Minibinder variants against an HTH hxlR-type domain-containing protein

The target was an HTH hxlR-type domain-containing protein from the Terrabacteria group.

Target sequence: MKRAEGRSTCPTNFTVETFGDSWSLLIMRDLLTLGKHTFGEFLRSEERIGPSVLTDRLARLERSGIIVRTPSETDGRKVTYSATERGIEAIPLLYEAARWGLGGVPIEEDDPWEAVMAMDRHDVLDAWQQAVREGGSLLGGAESAFARLNARAGAVVDGWPGTALTRST

Starting binder sequence: GIEERIEEIKEYFDELIELADEKGNEEIKERLEYFKELFIRFGSEILFDDRESEEQKREDMLPYLDYYNKELLEEEEKLQ

Modelled complex:
């Protein structure tokens, strides 16, 4: 959807029409935060998105220029989804959505978002955007933005779900 | 197996598209045509992802097929 084609030209309305359903931001969270790149990976979301909803939302995000579908050079049926530069611009939005959500009812267990929010906002957003441009994510694996930020502080995030999610081998 | 179920769902799509056309319901017909395209496209993405084990592909594919079959039953009910 182009901004001029929406209910109004207000940029906030455009954001709502793009991401204001129950699933589109969670798909972007899985891509940008956890490093999911395939339909099967998105389908296994913790929130248990229904398959028909997932197919529709992925197609809409692709048409809107927020994600890109890349077939493998060796097999065109093997597909990877990645964020465009426009999609990477949603990183600050996800950051603020998580910050606002942390102000809700506290949970009893450690929340990775609390650890992220304890870091400098500018450093987090910079490292996150850079990691995604390199094919990584915020929390996924040893090469995650979070792992790099902790290594700068002299801490290693051992046993964090990111190391399990992004192993290259 | 799974490939047979995929073909059965594609045939079911075609039957309901024809029924919607016979009833003059262009909205449901176009929606079904669009959903059929999505069903085929994303089904292929599950089946042909060689980064996943055959066990994982089956685990993803079974609920995918069940969900679309349920969707088609609901669309058929709307055409009655």
């Amino acid at each position: 959807m182009k901004r001029a084609e929406g209910r109004s030209t207000c940029p906030t309305n455009f954001t709502v029409e793009t991401f204001g359903d129950s699933w589109s931001l969670l798909i972007m969270r899985d891509l940008l935060t956890l490093g999911k790149h395939t339909f099967g990976e998105f389908l296994r979301s913790e929130e248990r998105i229904g398959p028909s909803v997932l197919t529709d939302r992925l197609a809409r995000l692709e048409r809107s220029g927020i994600i890109v579908r890349t077939p493998s050079e060796t097999d065109g049926r093997k597909v990877t989804y990645s964020a465009t530069e426009r999609g990477i611009e949603a990183i600050p939005l996800l950051y603020e959505a998580a910050r606002w959500g942390l102000g809700g009812v506290p949970i009893e267990e450690d929340d990775p978002w609390e650890a992220v929010m304890a870091m400098d906002r500018h450093d987090v957003l910079d490292a996150w955007q850079q990691a995604v441009r390199e094919g990584g994510s915020l929390l996924g694996g040893a090469e995650s933005a979070f792992a790099r930020l902790n290594a700068r502080a002299g801490a290693v995030v051992d046993g964090w779900p990111g190391t399990a999610l992004t192993r290259s081998t | 197996g799974i490939e047979e179920r995929i073909e059965e769902i594609k045939e079911y799509f075609d039957e309901l598209i024809e029924l919607a056309d016979e009833k003059g319901n262009e909205e449901i017909k176009e929606r079904l045509e669009y959903f059929k395209e999505l069903f085929i496209r994303f089904g292929s993405e599950i089946l042909f992802d060689d980064r996943e084990s055959e066990e994982q592909k089956r685990e993803d594919m079974l609920p995918y097929l069940d969900y679309y079959n349920k969707e088609l039953l609901e669309e058929e009910e709307k055409l009655q």

All structures and binding outcomes here were computed predictions, and none was measured in an experiment.

The first variant combined Arg41Asp in the binder's second helix with Asp60Leu and Pro63Leu in its third. Arg41 had formed a salt bridge with target Glu62 and a hydrogen bond to Tyr81, near the like-charged Arg69. Binder Asp60 had paired with target Arg44, and Pro63 had grazed target Pro51. The set was predicted to weaken binding and was dropped. No reliable bound structure emerged. The loss of both salt bridges was a plausible cause, though no single change could be blamed.

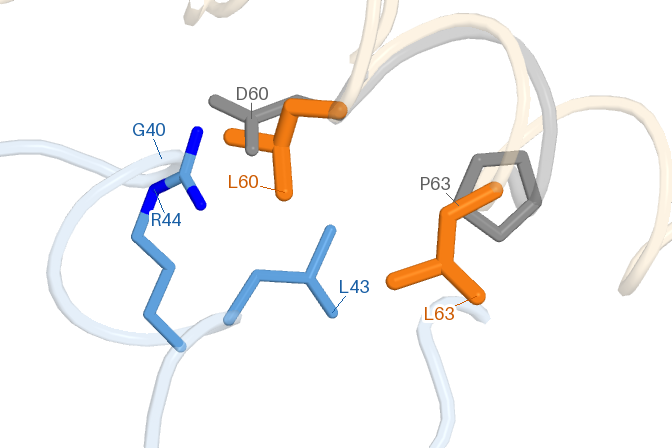
Asp60Leu and Pro63Leu near target Gly40, Leu43 and Arg44, with old side chains in gray, new ones in orange and target residues in blue. Throughout, dashed lines are the polar contacts of just the one model drawn; only those that persist from model to model count as bonds in the text.

Arg51Gln and Tyr68Ser came next. Arg51, in the loop between those helices, had rested against target Lys78 and hydrogen-bonded to Thr80 and the Val79 backbone. Tyr68, in the third helix, had contacted target Ser52 and hydrogen-bonded to Thr55. This variant was expected to be a weaker binder than the start, which remained the working design. Its placement on the target was uncertain, but the shorter side chains may have fallen short of their partners.

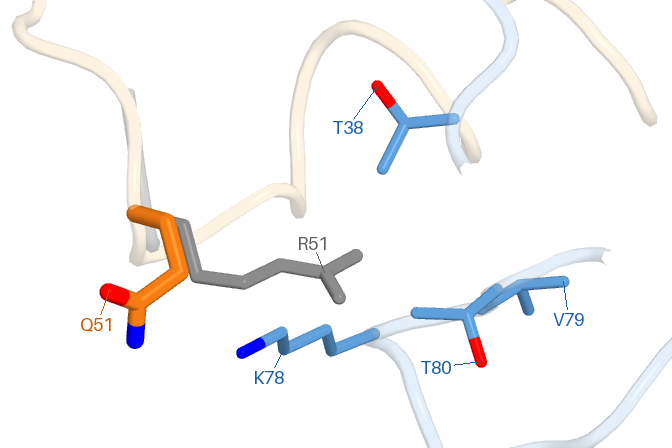
Arg51Gln beside target Thr38, Lys78, Val79 and Thr80.

Glu45Phe replaced a second-helix residue that had formed a salt bridge with target Arg69, lain against Val79 and Tyr81, and hydrogen-bonded to Tyr81. The change was predicted to be harmful and was not kept. The complex could not be modelled with confidence. Phenylalanine offers neither a charge nor a hydrogen-bonding group, which suggested that this patch of target strands needed more than nonpolar packing.

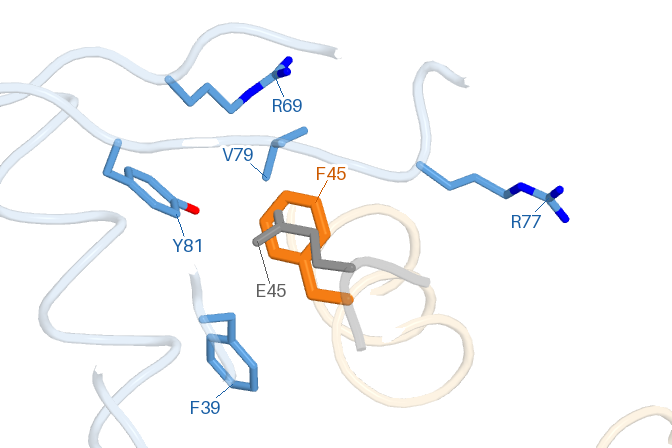
Glu45Phe among target Phe39, Arg69, Arg77, Val79 and Tyr81.

Pro63Val and Glu71Phe altered third-helix residues that had only brushed target Pro51 and Ser52, respectively. The pair was predicted to strengthen binding, and both entered the working design. The new side chains also made only marginal contact, although binder Phe35 now settled against target Ser52 and Asp56. Removing a proline, which interrupts backbone hydrogen bonding, may have steadied the helix, but neither change was tested alone.

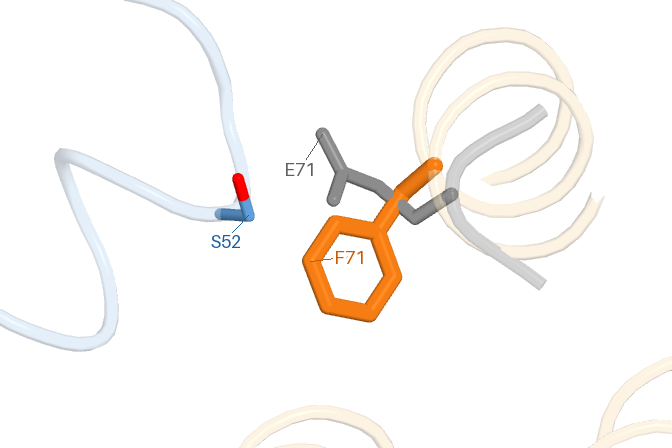
Glu71Phe next to target Ser52.

Another variant carried Arg41Tyr, Glu45Ser and Glu52Trp. Arg41 and Glu45 had paired with target Glu62 and Arg69, and both had hydrogen-bonded to target Tyr81. Glu52, in the binder's loop, had paired with target Arg44 while lying near target Glu41. Together the changes were predicted to weaken binding greatly, and they were discarded. No dependable binding mode was found, possibly because every replacement removed a charge that had matched one on the target.

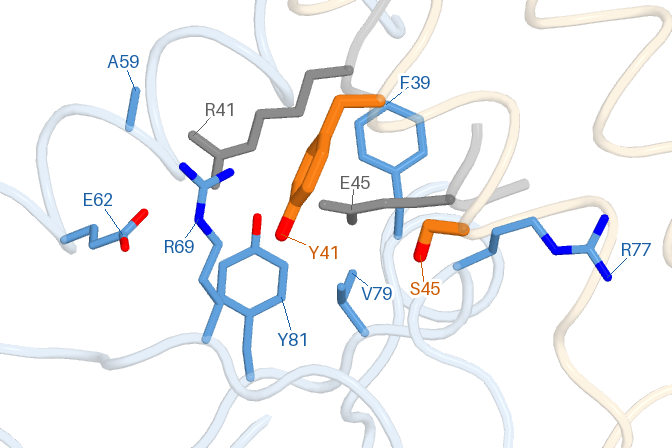
Arg41Tyr and Glu45Ser with target Phe39, Ala59, Glu62, Arg69, Arg77, Val79 and Tyr81.

Tyr67Trp enlarged a third-helix residue that had covered target Gly50, Pro51 and Ser52, where a target helix begins. It was predicted to be helpful and joined the working design. Tryptophan lay against target Gly50 and Pro51 but not Ser52. Binder Tyr68 gained packing against target Thr55, while binder Phe35 lost touch with target Ser52. The broader ring may have covered the glycine and proline better than tyrosine had.

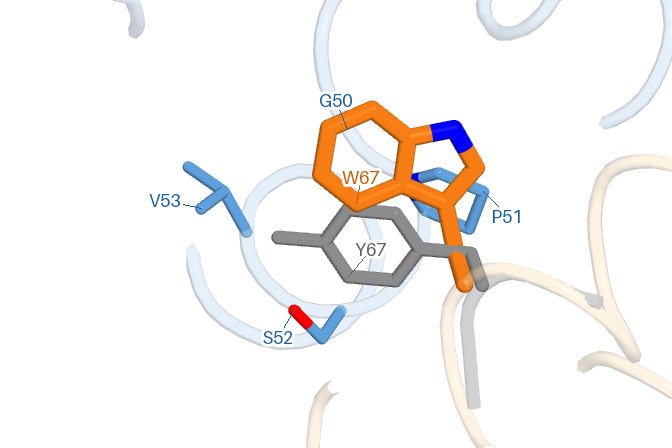
Tyr67Trp beside target Gly50, Pro51, Ser52 and Val53.

Phe35Ser, Arg41Gln and Asp60Trp were tried together. Phe35, in the second helix, had leaned on target Asp56, and Arg41 had engaged target Glu62 and Tyr81. Binder Asp60 had touched target Leu43 and paired with Arg44. The result was expected to be a much weaker binder and was set aside. With no trustworthy complex to inspect, the likely explanation was some mix of lost salt bridges and lost aromatic packing.

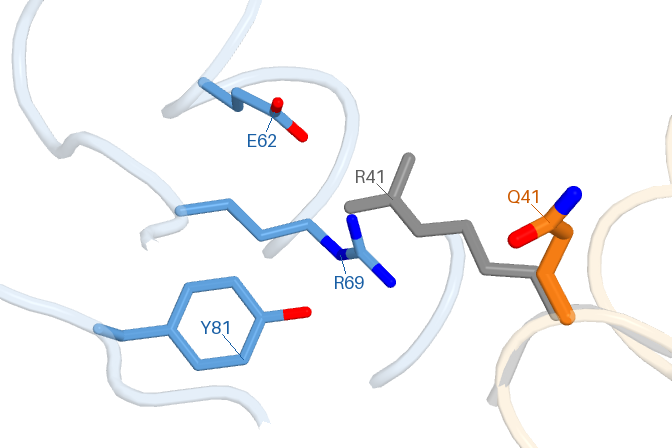
Arg41Gln near target Glu62, Arg69 and Tyr81, with the variant laid onto the earlier design's pose.

Arg51His was paired with Trp67Leu. Arg51 had reached target Lys78, Val79 and Thr80, and Trp67 had covered target Gly50 and Pro51. This combination was predicted to be harmful, so the working design stood. Histidine made no lasting contact with the target, and leucine kept only target Pro51. Binder Asp49 gained a hydrogen bond to target Thr38, but the third helix lost packing against target Leu43 and Thr55. Either the missing arginine hydrogen bonds or the reduced packing could have been responsible.

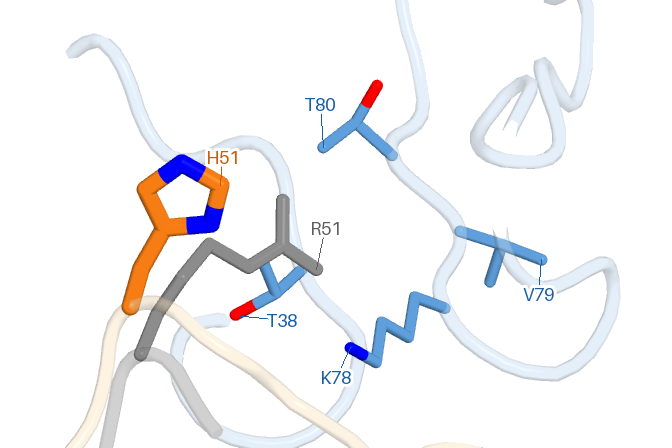
Arg51His beside target Thr38, Lys78, Val79 and Thr80.

Ile46Met exchanged a second-helix residue that had sat against target Phe39. The change was predicted to be harmless but brought no gain, and isoleucine stayed. Methionine met the same ring, while other contacts shifted, including the loss of a hydrogen bond from binder Tyr34 to target Arg63. Either hydrophobic side chain seemed adequate there.

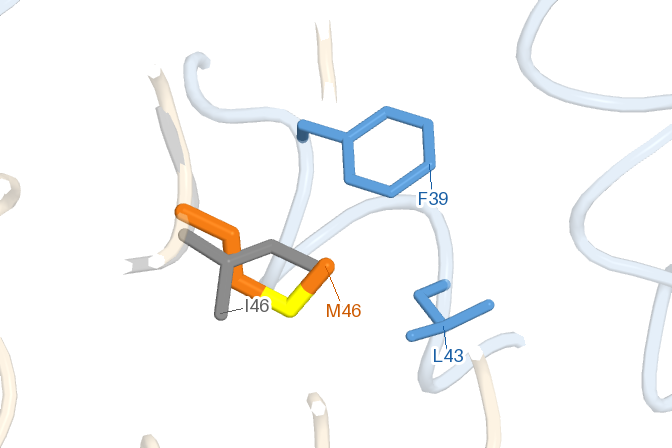
Ile46Met near target Phe39 and Leu43.

Glu45Tyr and Phe48His both fell in the second helix, where Glu45 had engaged target Arg69, Val79 and Tyr81, and Phe48 had rested on target Arg77. The pair was predicted to be very harmful and was rejected. Tyr45 hydrogen-bonded to target Arg69 and lay against it and Val79, while His48 contacted and hydrogen-bonded to target Arg77. However, the salt bridge at position 45 was gone, and binder Arg41 lost its links to target Glu62 and Tyr81. As with Glu45Phe, removing the carboxylate probably upset a network of charges, though His48 may have contributed.

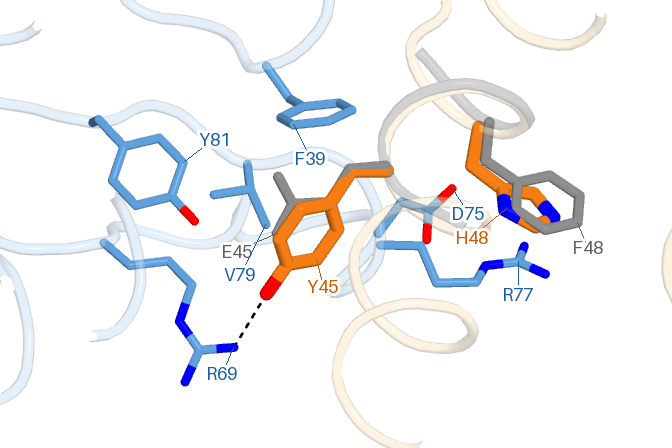
Glu45Tyr and Phe48His with target Phe39, Arg69, Asp75, Arg77, Val79 and Tyr81.

Ser44Tyr and Phe48Trp put larger side chains near target Arg77, which binder Ser44 had skimmed and Phe48 had pressed against. Predicted binding was about the same, and neither change was kept. Trp48 still lay on target Arg77, while Tyr44 found no consistent partner. The added bulk apparently had little more to touch.

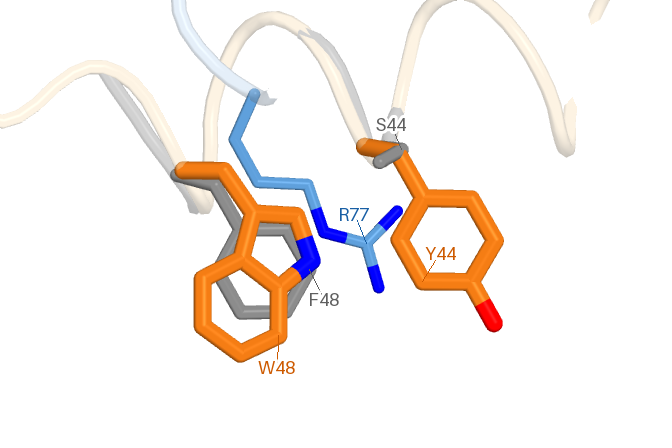
Phe48Trp and Ser44Tyr near target Arg77.

Tyr64Phe removed the hydroxyl from a third-helix residue that had nestled among target Phe39, Pro51 and Thr55. The variant was expected to be a stronger binder and became the working design. Phe64 kept contact with target Phe39 and Pro51, but neither it nor binder Tyr68 now packed against target Thr55. The contacts alone did not explain the gain. A hydroxyl may have been costly to bury in this largely nonpolar spot.

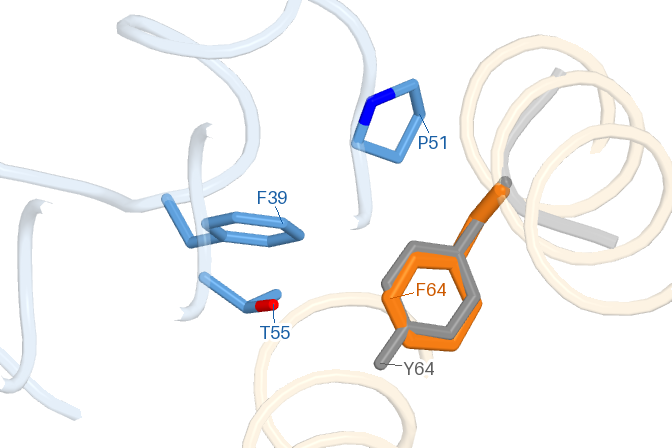
Tyr64Phe among target Phe39, Pro51 and Thr55.

Glu52Asp, Trp67Asp and Tyr68Phe were then made together. Glu52 had paired with target Arg44 near the like-charged target Glu41, Trp67 had covered target Gly50 and Pro51, and Tyr68 had touched target Ser52 and hydrogen-bonded to Thr55. The set was predicted to strengthen binding, and all three were carried forward. Asp52 kept the salt bridge without approaching target Glu41. Asp67 still contacted target Gly50 and Pro51 and added hydrogen bonds to the backbone and side chain of Ser52. Binder Phe68 lay against target Ser52 and Thr55. A carboxylate suits the exposed backbone amides at the start of a helix, so Asp67 may have gained through hydrogen bonding what tryptophan had offered through surface. Eased repulsion or better packing could also have helped.

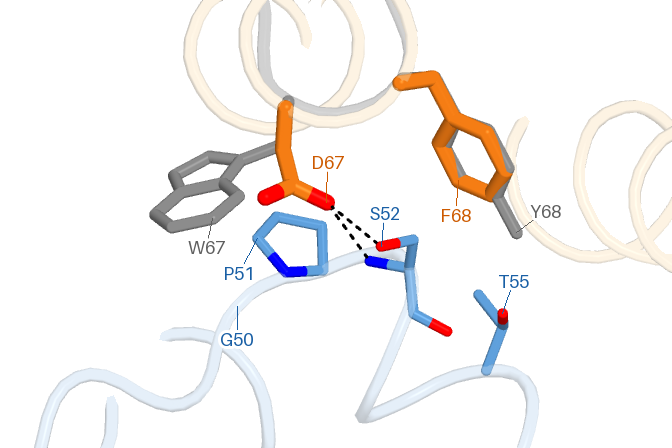
Trp67Asp and Tyr68Phe beside target Gly50, Pro51, Ser52 and Thr55.

Ser44Asn changed a second-helix residue that by then had no regular contact with the target. It was predicted to be neutral, and serine was retained. Asparagine only grazed target Arg77. Like the earlier tyrosine, it suggested that this position lay at the rim of the interface.

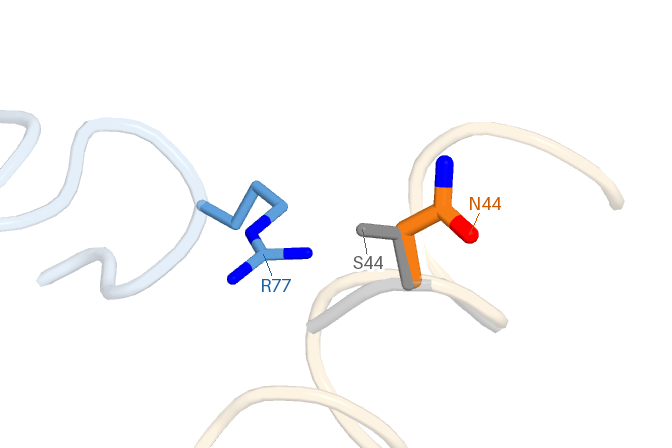
Ser44Asn near target Arg77.

Phe64Asp placed a short acidic side chain where the binder's ring had met target Phe39. It was predicted to weaken binding severely and was not adopted. The binder could no longer be placed reliably. The change probably removed important hydrophobic packing and left a charge facing a nonpolar surface, in keeping with the advantage of phenylalanine over tyrosine there.

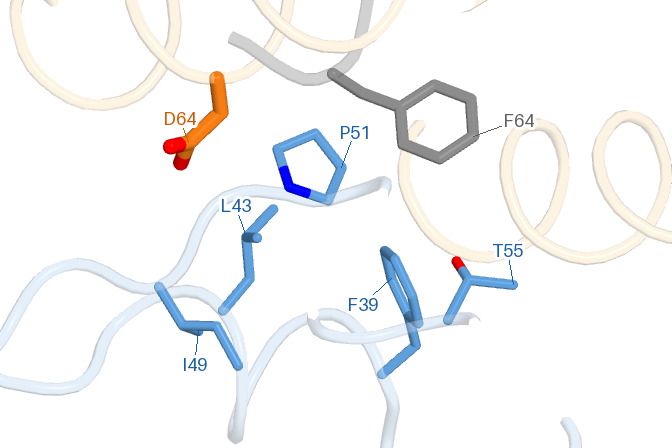
Phe64Asp among target Phe39, Leu43, Ile49, Pro51 and Thr55.

The best design overall carried Glu52Asp, Pro63Val, Tyr64Phe, Tyr67Asp (by way of tryptophan), Tyr68Phe and Glu71Phe. It was expected to be a much stronger binder than the start, and its interface was modelled with confidence.

Final binder sequence: GIEERIEEIKEYFDELIELADEKGNEEIKERLEYFKELFIRFGSEILFDDRDSEEQKREDMLVFLDDFNKFLLEEEEKLQ

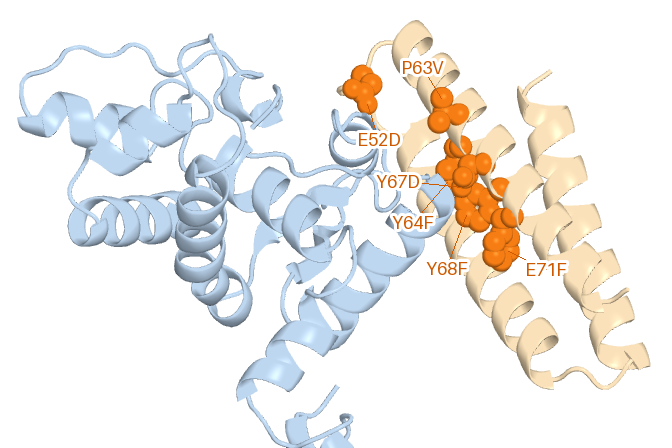
The whole final complex, with the target in pale blue, the binder in pale orange and the side chains that differ from the start as orange spheres.

The predictions favored a hydrophobic center, with binder Phe42, Ile46 and Phe64 around target Phe39, binder Leu38 and Phe68 on target Thr55, and binder Val63 on target Pro51. Phenylalanine was the best residue tried at position 64, and methionine was tolerated at 46. At binder position 67, tryptophan improved on tyrosine, and an aspartate hydrogen-bonded to target Ser52 was part of the best combination.

Around that center, the favored design matched charges: binder Arg41 with target Glu62, binder Glu45 with target Arg69, binder Asp50 with target Lys78, and binder Asp52 and Asp60 with target Arg44. Binder Arg51 added hydrogen bonds to target Val79 and Thr80. The clearest things to avoid were aspartate at binder position 64 and an aromatic ring in place of Glu45. Variants that replaced Arg41, Arg51 or Asp60 also fared worse, though always alongside other changes, and extra bulk at positions 44 and 48 brought no predicted benefit.